# Mutations in a minibinder against an EthD domain-containing protein

The target was an EthD domain-containing protein from Actinomycetes.

Target sequence: MHKLLVLYPHPTDPEAFKAHYEGTHLPLAAKLPGMLDHRYTFEVHAEPESPYFALFEADFPDAATMAAALASPEGQAVQADVPNYATGGAVVLDYPVLTR

Starting binder sequence: MEEEIEKAMEIVYRTAKRRGSSVEEIGEMAIKAMLNHIKSEIEELKKKGKDSKKDIKKVIKEIIYLFSKYFLKYLKKFLQ

Predicted starting complex, target first:
Amino acid sequence: MHKLLVLYPHPTDPEAFKAHYEGTHLPLAAKLPGMLDHRYTFEVHAEPESPYFALFEADFPDAATMAAALASPEGQAVQADVPNYATGGAVVLDYPVLTR
Amino acid sequence: MEEEIEKAMEIVYRTAKRRGSSVEEIGEMAIKAMLNHIKSEIEELKKKGKDSKKDIKKVIKEIIYLFSKYFLKYLKKFLQ
Repeated sequence: MHKLLVLYPHPTDPEAFKAHYEGTHLPLAAKLPGMLDHRYTFEVHAEPESPYFALFEADFPDAATMAAALASPEGQAVQADVPNYATGGAVVLDYPVLTR
Repeated sequence: MEEEIEKAMEIVYRTAKRRGSSVEEIGEMAIKAMLNHIKSEIEELKKKGKDSKKDIKKVIKEIIYLFSKYFLKYLKKFLQ
């Protein structure tokens, strides 16, 4: 199991972020090839406060499948859309998932 | 088409470099990326009604050629 995690710092217009994200970005992200499942939230809590407004998680069988998804036409469309809503930027992470 | 495929191989290269991937892993990434691109292009042909055997063969030949071109370009950079 390999996970993609996107963390979004606080945008200048949170309501515009949410509207575009749910209306445009998530439909694009749902088309990523080889993705097993995905989820998101607009409520990220941390102490003393969260540097992030939102996050996105996607599950892939392995790193090669994730890399190929990002390289695909669908993945390129997802990446190209990020500047349309993420005025605070985006931090993109990926890692192997270890379970006991 | 060509710009997207070059970008696809650049993404594969950057991911492989960042992760310290083996040559075998880069090959797997490149093959999977090519298959995803083929699926996407064939789907676009079907939407436009341009999915004859001749049209599909032409598109697949071009995709294989372009992927080979840019895979070799980035593989050379990776092996340096």

All structures and effects on binding described here were predicted by computation, and none was measured in a laboratory.

## Trial 1: K50M

The K50M variant brought neither gain nor loss in predicted binding, so the starting design remained the parent, the design on which the next trial was built. Binder position 50 lay in a loop, where neither lysine nor methionine made lasting contact with the target.

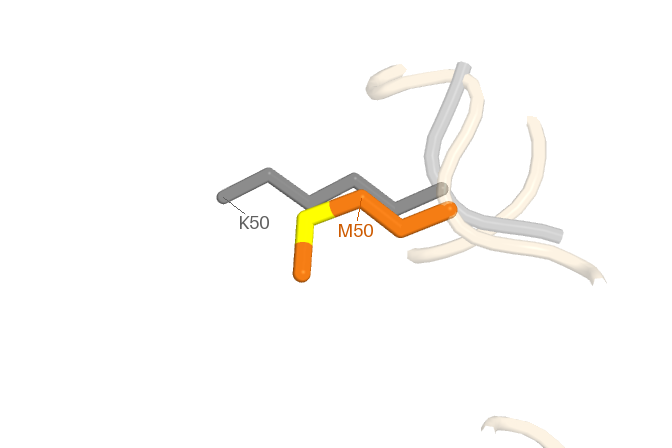
K50M, with no target residue near enough to draw; close-ups show the old side chain in gray, the new one in orange and target residues in blue. In every panel, a dashed line is a polar contact in that particular model; the description keeps to bonds found in a majority of the models.

## Trial 2: R19L and A33K

The consequence of R19L with A33K was greatly weakened predicted binding, and both were discarded. In the parent, R19 on helix 1 formed a salt bridge with target D94, and A33 on helix 2 rested against target A68. The variant could not be placed reliably on the target. Leucine cannot form a salt bridge, and lysine may not fit in alanine's space, so either mutation could have been responsible.

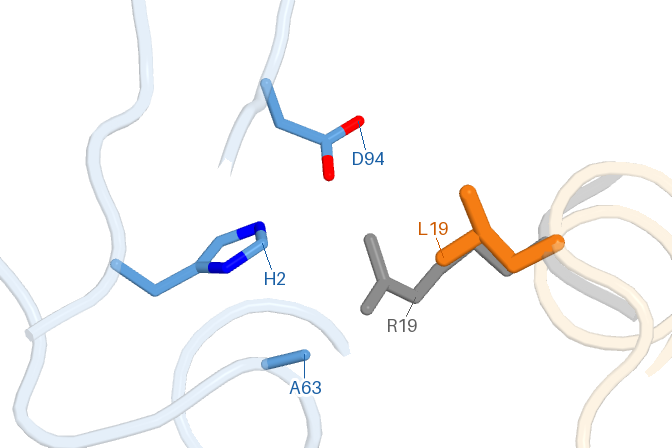
R19L, laid onto the parent's pose, with target H2, A63 and D94.

## Trial 3: A8N

Judged against the parent, A8N conferred much poorer predicted binding and was rejected. Binder A8, on helix 1, had sat against target A71, whereas the variant had no dependable binding arrangement. A close fit between two alanines probably leaves little room for a larger, polar amide.

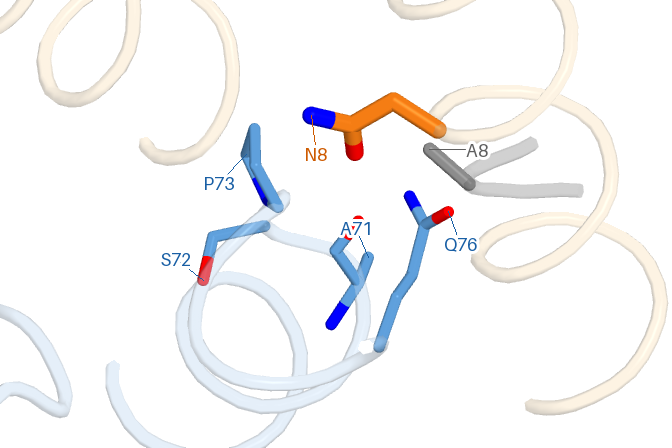
A8N with target A71, S72, P73 and Q76.

## Trial 4: E28D

E28D, on binder helix 2, had a neutral influence on predicted binding and was not kept. The shorter aspartate still touched target A64 but no longer lay near the like charge of target D62, and binder K32 gained contact with target T65. The apparent repulsion may therefore have cost little.

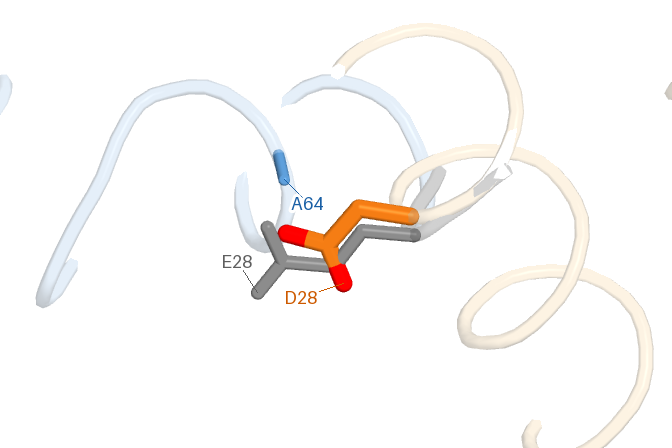
E28D beside target A64.

## Trial 5: R19Q and A33L

R19Q with A33L left the binder's predicted hold far looser, and the parent was retained. No trustworthy placement emerged for the variant. Glutamine removed the charge that had paired with target D94, while leucine added bulk against target A68; this trial alone could not separate the two effects.

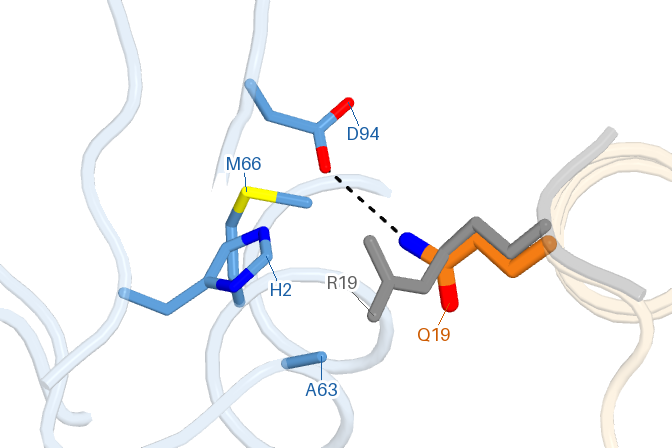
R19Q with target H2, A63, M66 and D94.

## Trial 6: S40I

Carrying S40I, the design was predicted to be a much weaker binder than the parent and was dropped. Binder S40, on helix 2, had lain against the ring of target P73, but the variant's position on the target was uncertain. Although proline offers a nonpolar surface, branched isoleucine was plausibly too bulky here.

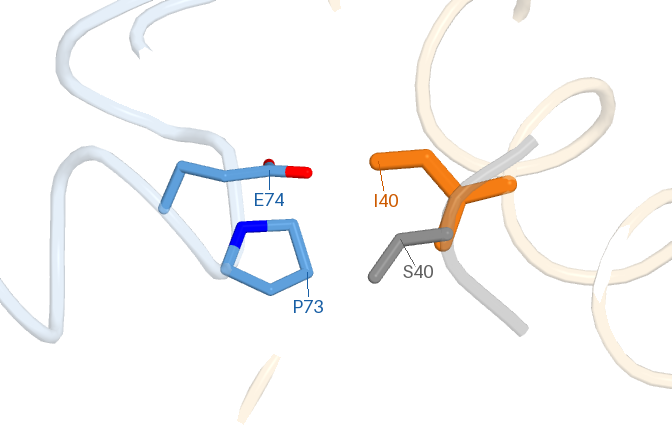
S40I beside target P73 and E74.

## Trial 7: K7M and S40N

The variant with K7M and S40N was one to drop, with far worse predicted binding. In the parent, K7 on helix 1 leaned on target Q76, and S40 on target P73; the variant had no reliable placement. Crowding at position 40 would agree with the isoleucine result, but K7M may also have contributed.

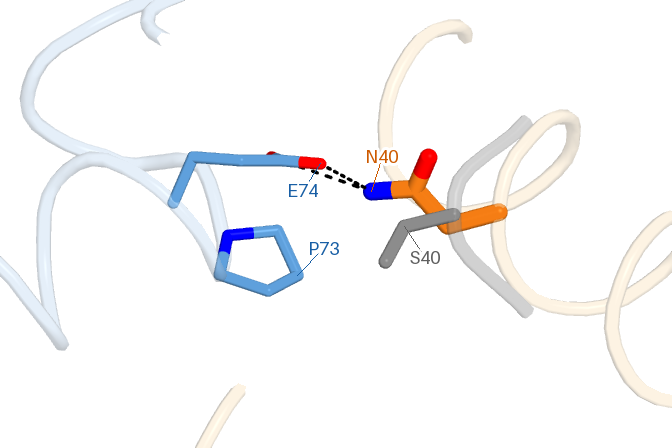
S40N beside target P73 and E74.

## Trial 8: E4Q

E4Q resulted in stronger predicted binding and entered the parent. Position 4, on binder helix 1, kept its backbone hydrogen bond to target Q76 and now also touched target P73. Elsewhere, binder S40 gained a hydrogen bond to target E74. Glutamine preserves glutamate's shape without its charge, which may have let the helices settle a little differently.

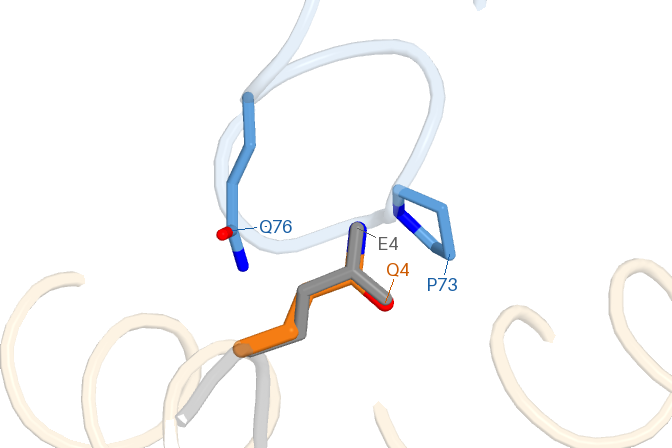
E4Q with target P73 and Q76.

## Trial 9: A33L

Relative to the parent, A33L conferred sharply diminished predicted binding and was rejected. Alanine had fitted against target A68, whereas leucine gave no credible docked arrangement. This mutation was damaging with binder R19 intact, suggesting that bulk at position 33 could also account for trials 2 and 5.

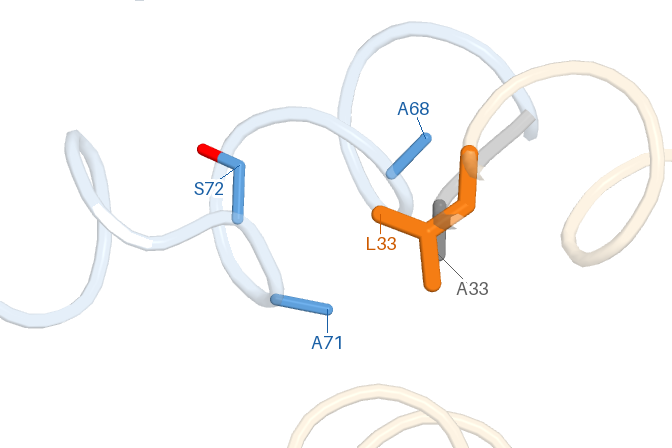
A33L with target A68, A71 and S72.

## Trial 10: E28N

E28N, within the binding region, neither favored nor disfavored predicted binding, and the parent stood. Asparagine removed the negative charge near target D62 but only grazed target A64, against which glutamate had packed. As with aspartate, relieving the like-charge pairing brought no evident benefit.

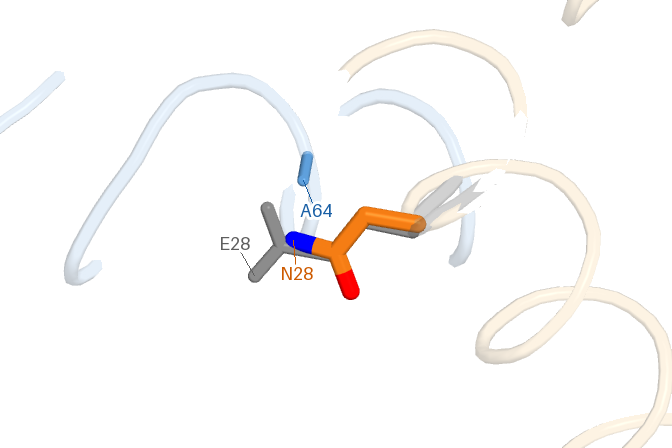
E28N beside target A64.

## Trial 11: T15I

T15I left the predicted hold on the target tighter and was carried forward. Threonine, on binder helix 1, had touched target A67; isoleucine kept that contact and also reached target L70. Both side chains branch at the beta carbon, but isoleucine is longer and lacks the hydroxyl, which probably suited this hydrophobic patch.

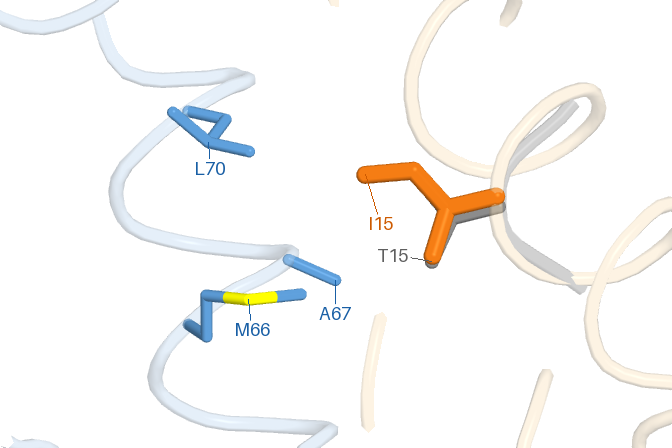
T15I with target M66, A67 and L70.

## Trial 12: Q4E and R19Q

Carrying Q4E and R19Q, the design was expected to bind about as well as the parent, and neither mutation was adopted. Binder Q19 replaced the salt bridge to target D94 with a hydrogen bond. The restored E4 retained both the backbone hydrogen bond to target Q76 and the contact with target P73. That contact thus did not require glutamine, and the earlier benefit of E4Q remained only partly explained.

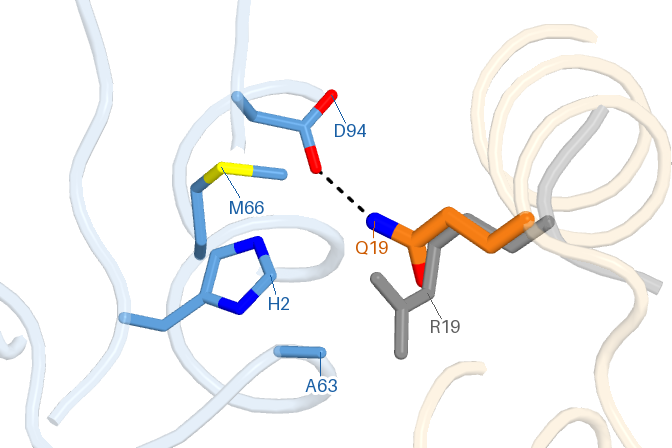
R19Q with target H2, A63, M66 and D94.

## Trial 13: I11W

The I11W variant was predicted to bind far worse and was set aside. Binder I11, on helix 1, had nestled against target L70 and A71, but with tryptophan the complex could not be modelled with confidence. The large, rigid indole probably exceeded the available space.

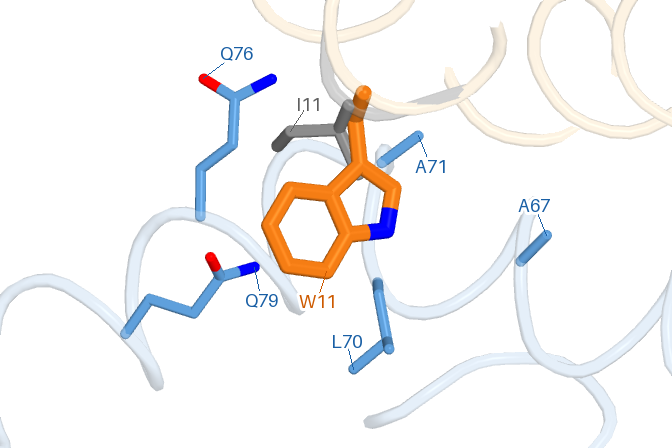
I11W with target A67, L70, A71, Q76 and Q79.

## Trial 14: H37Y

The consequence of H37Y was weakened predicted binding, so histidine stayed. Binder H37, on helix 2, had contacted target S72 and P73. Tyrosine touched only P73, and binder S40 lost its own contact with that proline. The larger ring may have nudged this part of the helix away.

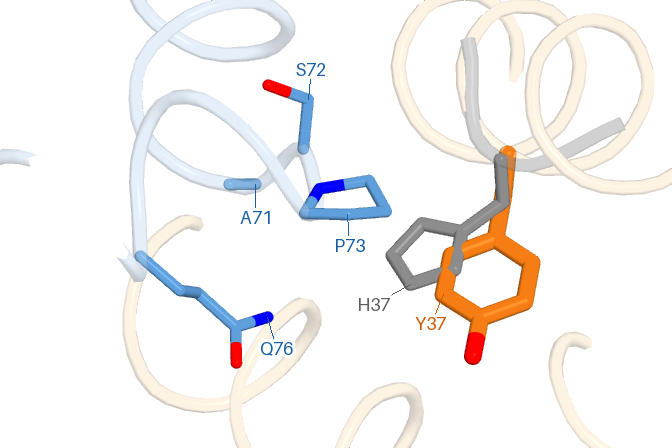
H37Y with target A71, S72, P73 and Q76.

## Trial 15: R18E

Compared with the parent, R18E conferred no appreciable change in predicted binding and was not retained. Reversing this charge on binder helix 1 abolished a salt bridge to target D94 and left glutamate without a steady partner. Binder I15 also lost touch with target L70. The contacts did not explain this tolerance, though it suggested that neither interaction was essential.

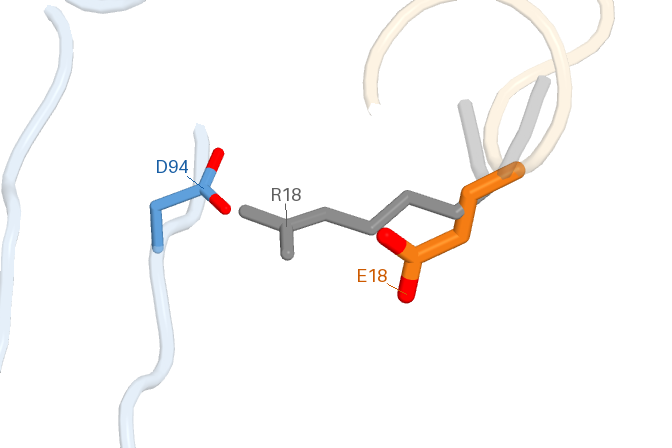
R18E beside target D94.

## Trial 16: N36F

N36F, on binder helix 2, favored predicted binding and joined the parent. Asparagine had touched target P33 and S72 and formed a hydrogen bond to the backbone of target A68. Phenylalanine gave up that bond and lay across target P33, T65, A68 and A69. Binder K32 also gained a salt bridge to target D62 and a hydrogen bond to target T65. Covering a largely nonpolar surface, together with these new bonds, probably outweighed the loss.

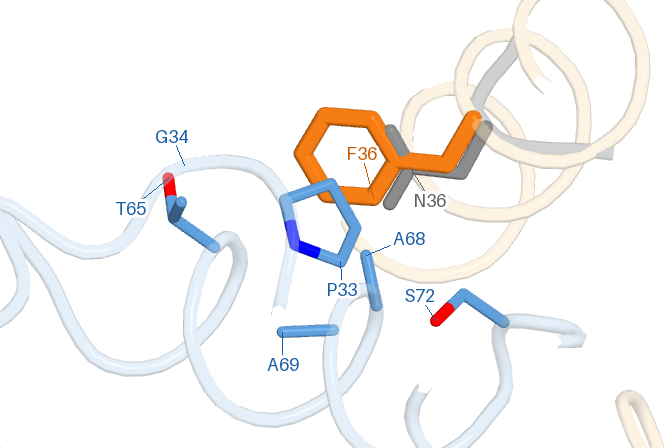
N36F with target P33, G34, T65, A68, A69 and S72.

## Trial 17: K39E and S40A

K39E with S40A tightened the predicted hold, and both helix 2 mutations were kept. Binder position 39 had no persistent target contact before or after. Alanine at 40 stayed against target P73 but lost serine's hydrogen bond to target E74, while binder E43 no longer lay near that like charge. A small nonpolar side chain and reduced repulsion may have helped, but neither mutation was tested alone.

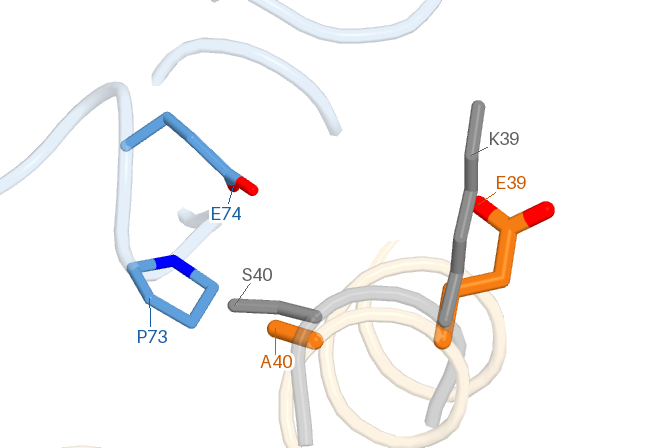
S40A and K39E with target P73 and E74.

## Trial 18: I11Q and F36Y

Carrying I11Q and F36Y, the design was predicted to be a far weaker binder than the parent and was discarded. Binder Q11 still touched target L70 and A71 and gained a hydrogen bond to target Q79, but both it and binder K7 lost contact with target Q76. Binder Y36 kept phenylalanine's contacts with target P33, A68, A69 and S72. Each mutation brought a polar group to a mostly nonpolar surface, so either or both could have caused the decline.

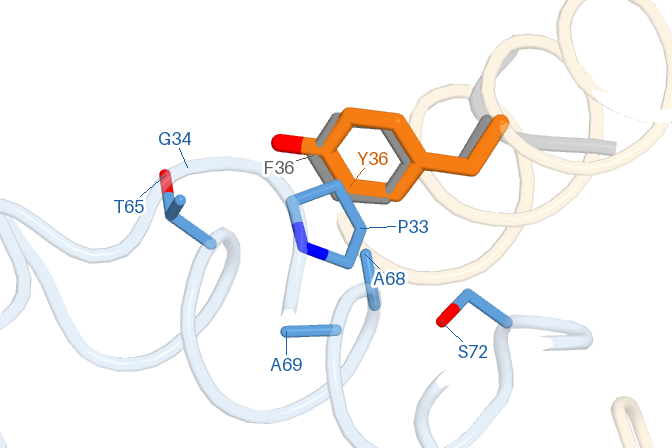
F36Y with target P33, G34, T65, A68, A69 and S72.

## The final design

The best design came from trial 17 and carried E4Q, T15I, N36F, K39E and S40A. It was predicted to bind far better than the starting design, with a confidently modelled interface.

Final binder sequence: MEEQIEKAMEIVYRIAKRRGSSVEEIGEMAIKAMLFHIEAEIEELKKKGKDSKKDIKKVIKEIIYLFSKYFLKYLKKFLQ

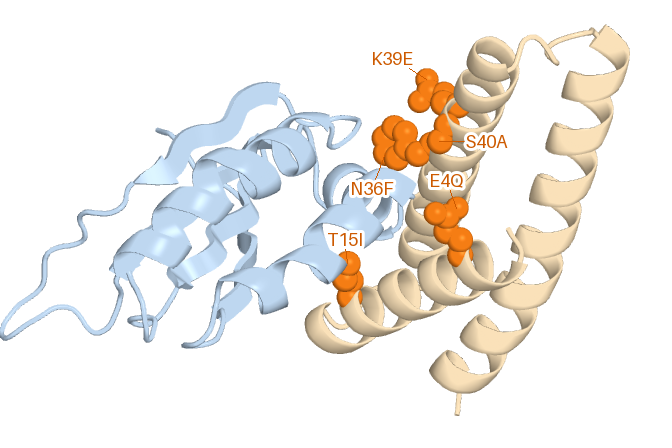
The final complex, with the target pale blue, the binder pale orange and side chains that differ from the start as orange spheres.

## What the target wants from a binder

The predictions favored two binder helices fitted closely against the target's alanine-rich stretch from A64 to P73. Nonpolar side chains of suitable size appeared to carry this interface: binder I11 and I15 over target A67, L70 and A71, and binder F36 against target P33, A68 and A69. Binder positions 8, 33 and 40, facing target A71, A68 and P73 respectively, favored small residues and ended as alanine. Histidine was preferred to tyrosine at 37.

The polar edge was more forgiving. Binder Q4 and K7 met target Q76, binder K32 paired with target D62, and binder R18 and R19 paired with target D94. Variants lacking either arginine could match their parent, as could those with aspartate or asparagine at 28.

The predictions argued against bulk at binder positions 8, 33 and 40, against tryptophan at 11, and against making 11 and 36 more polar together.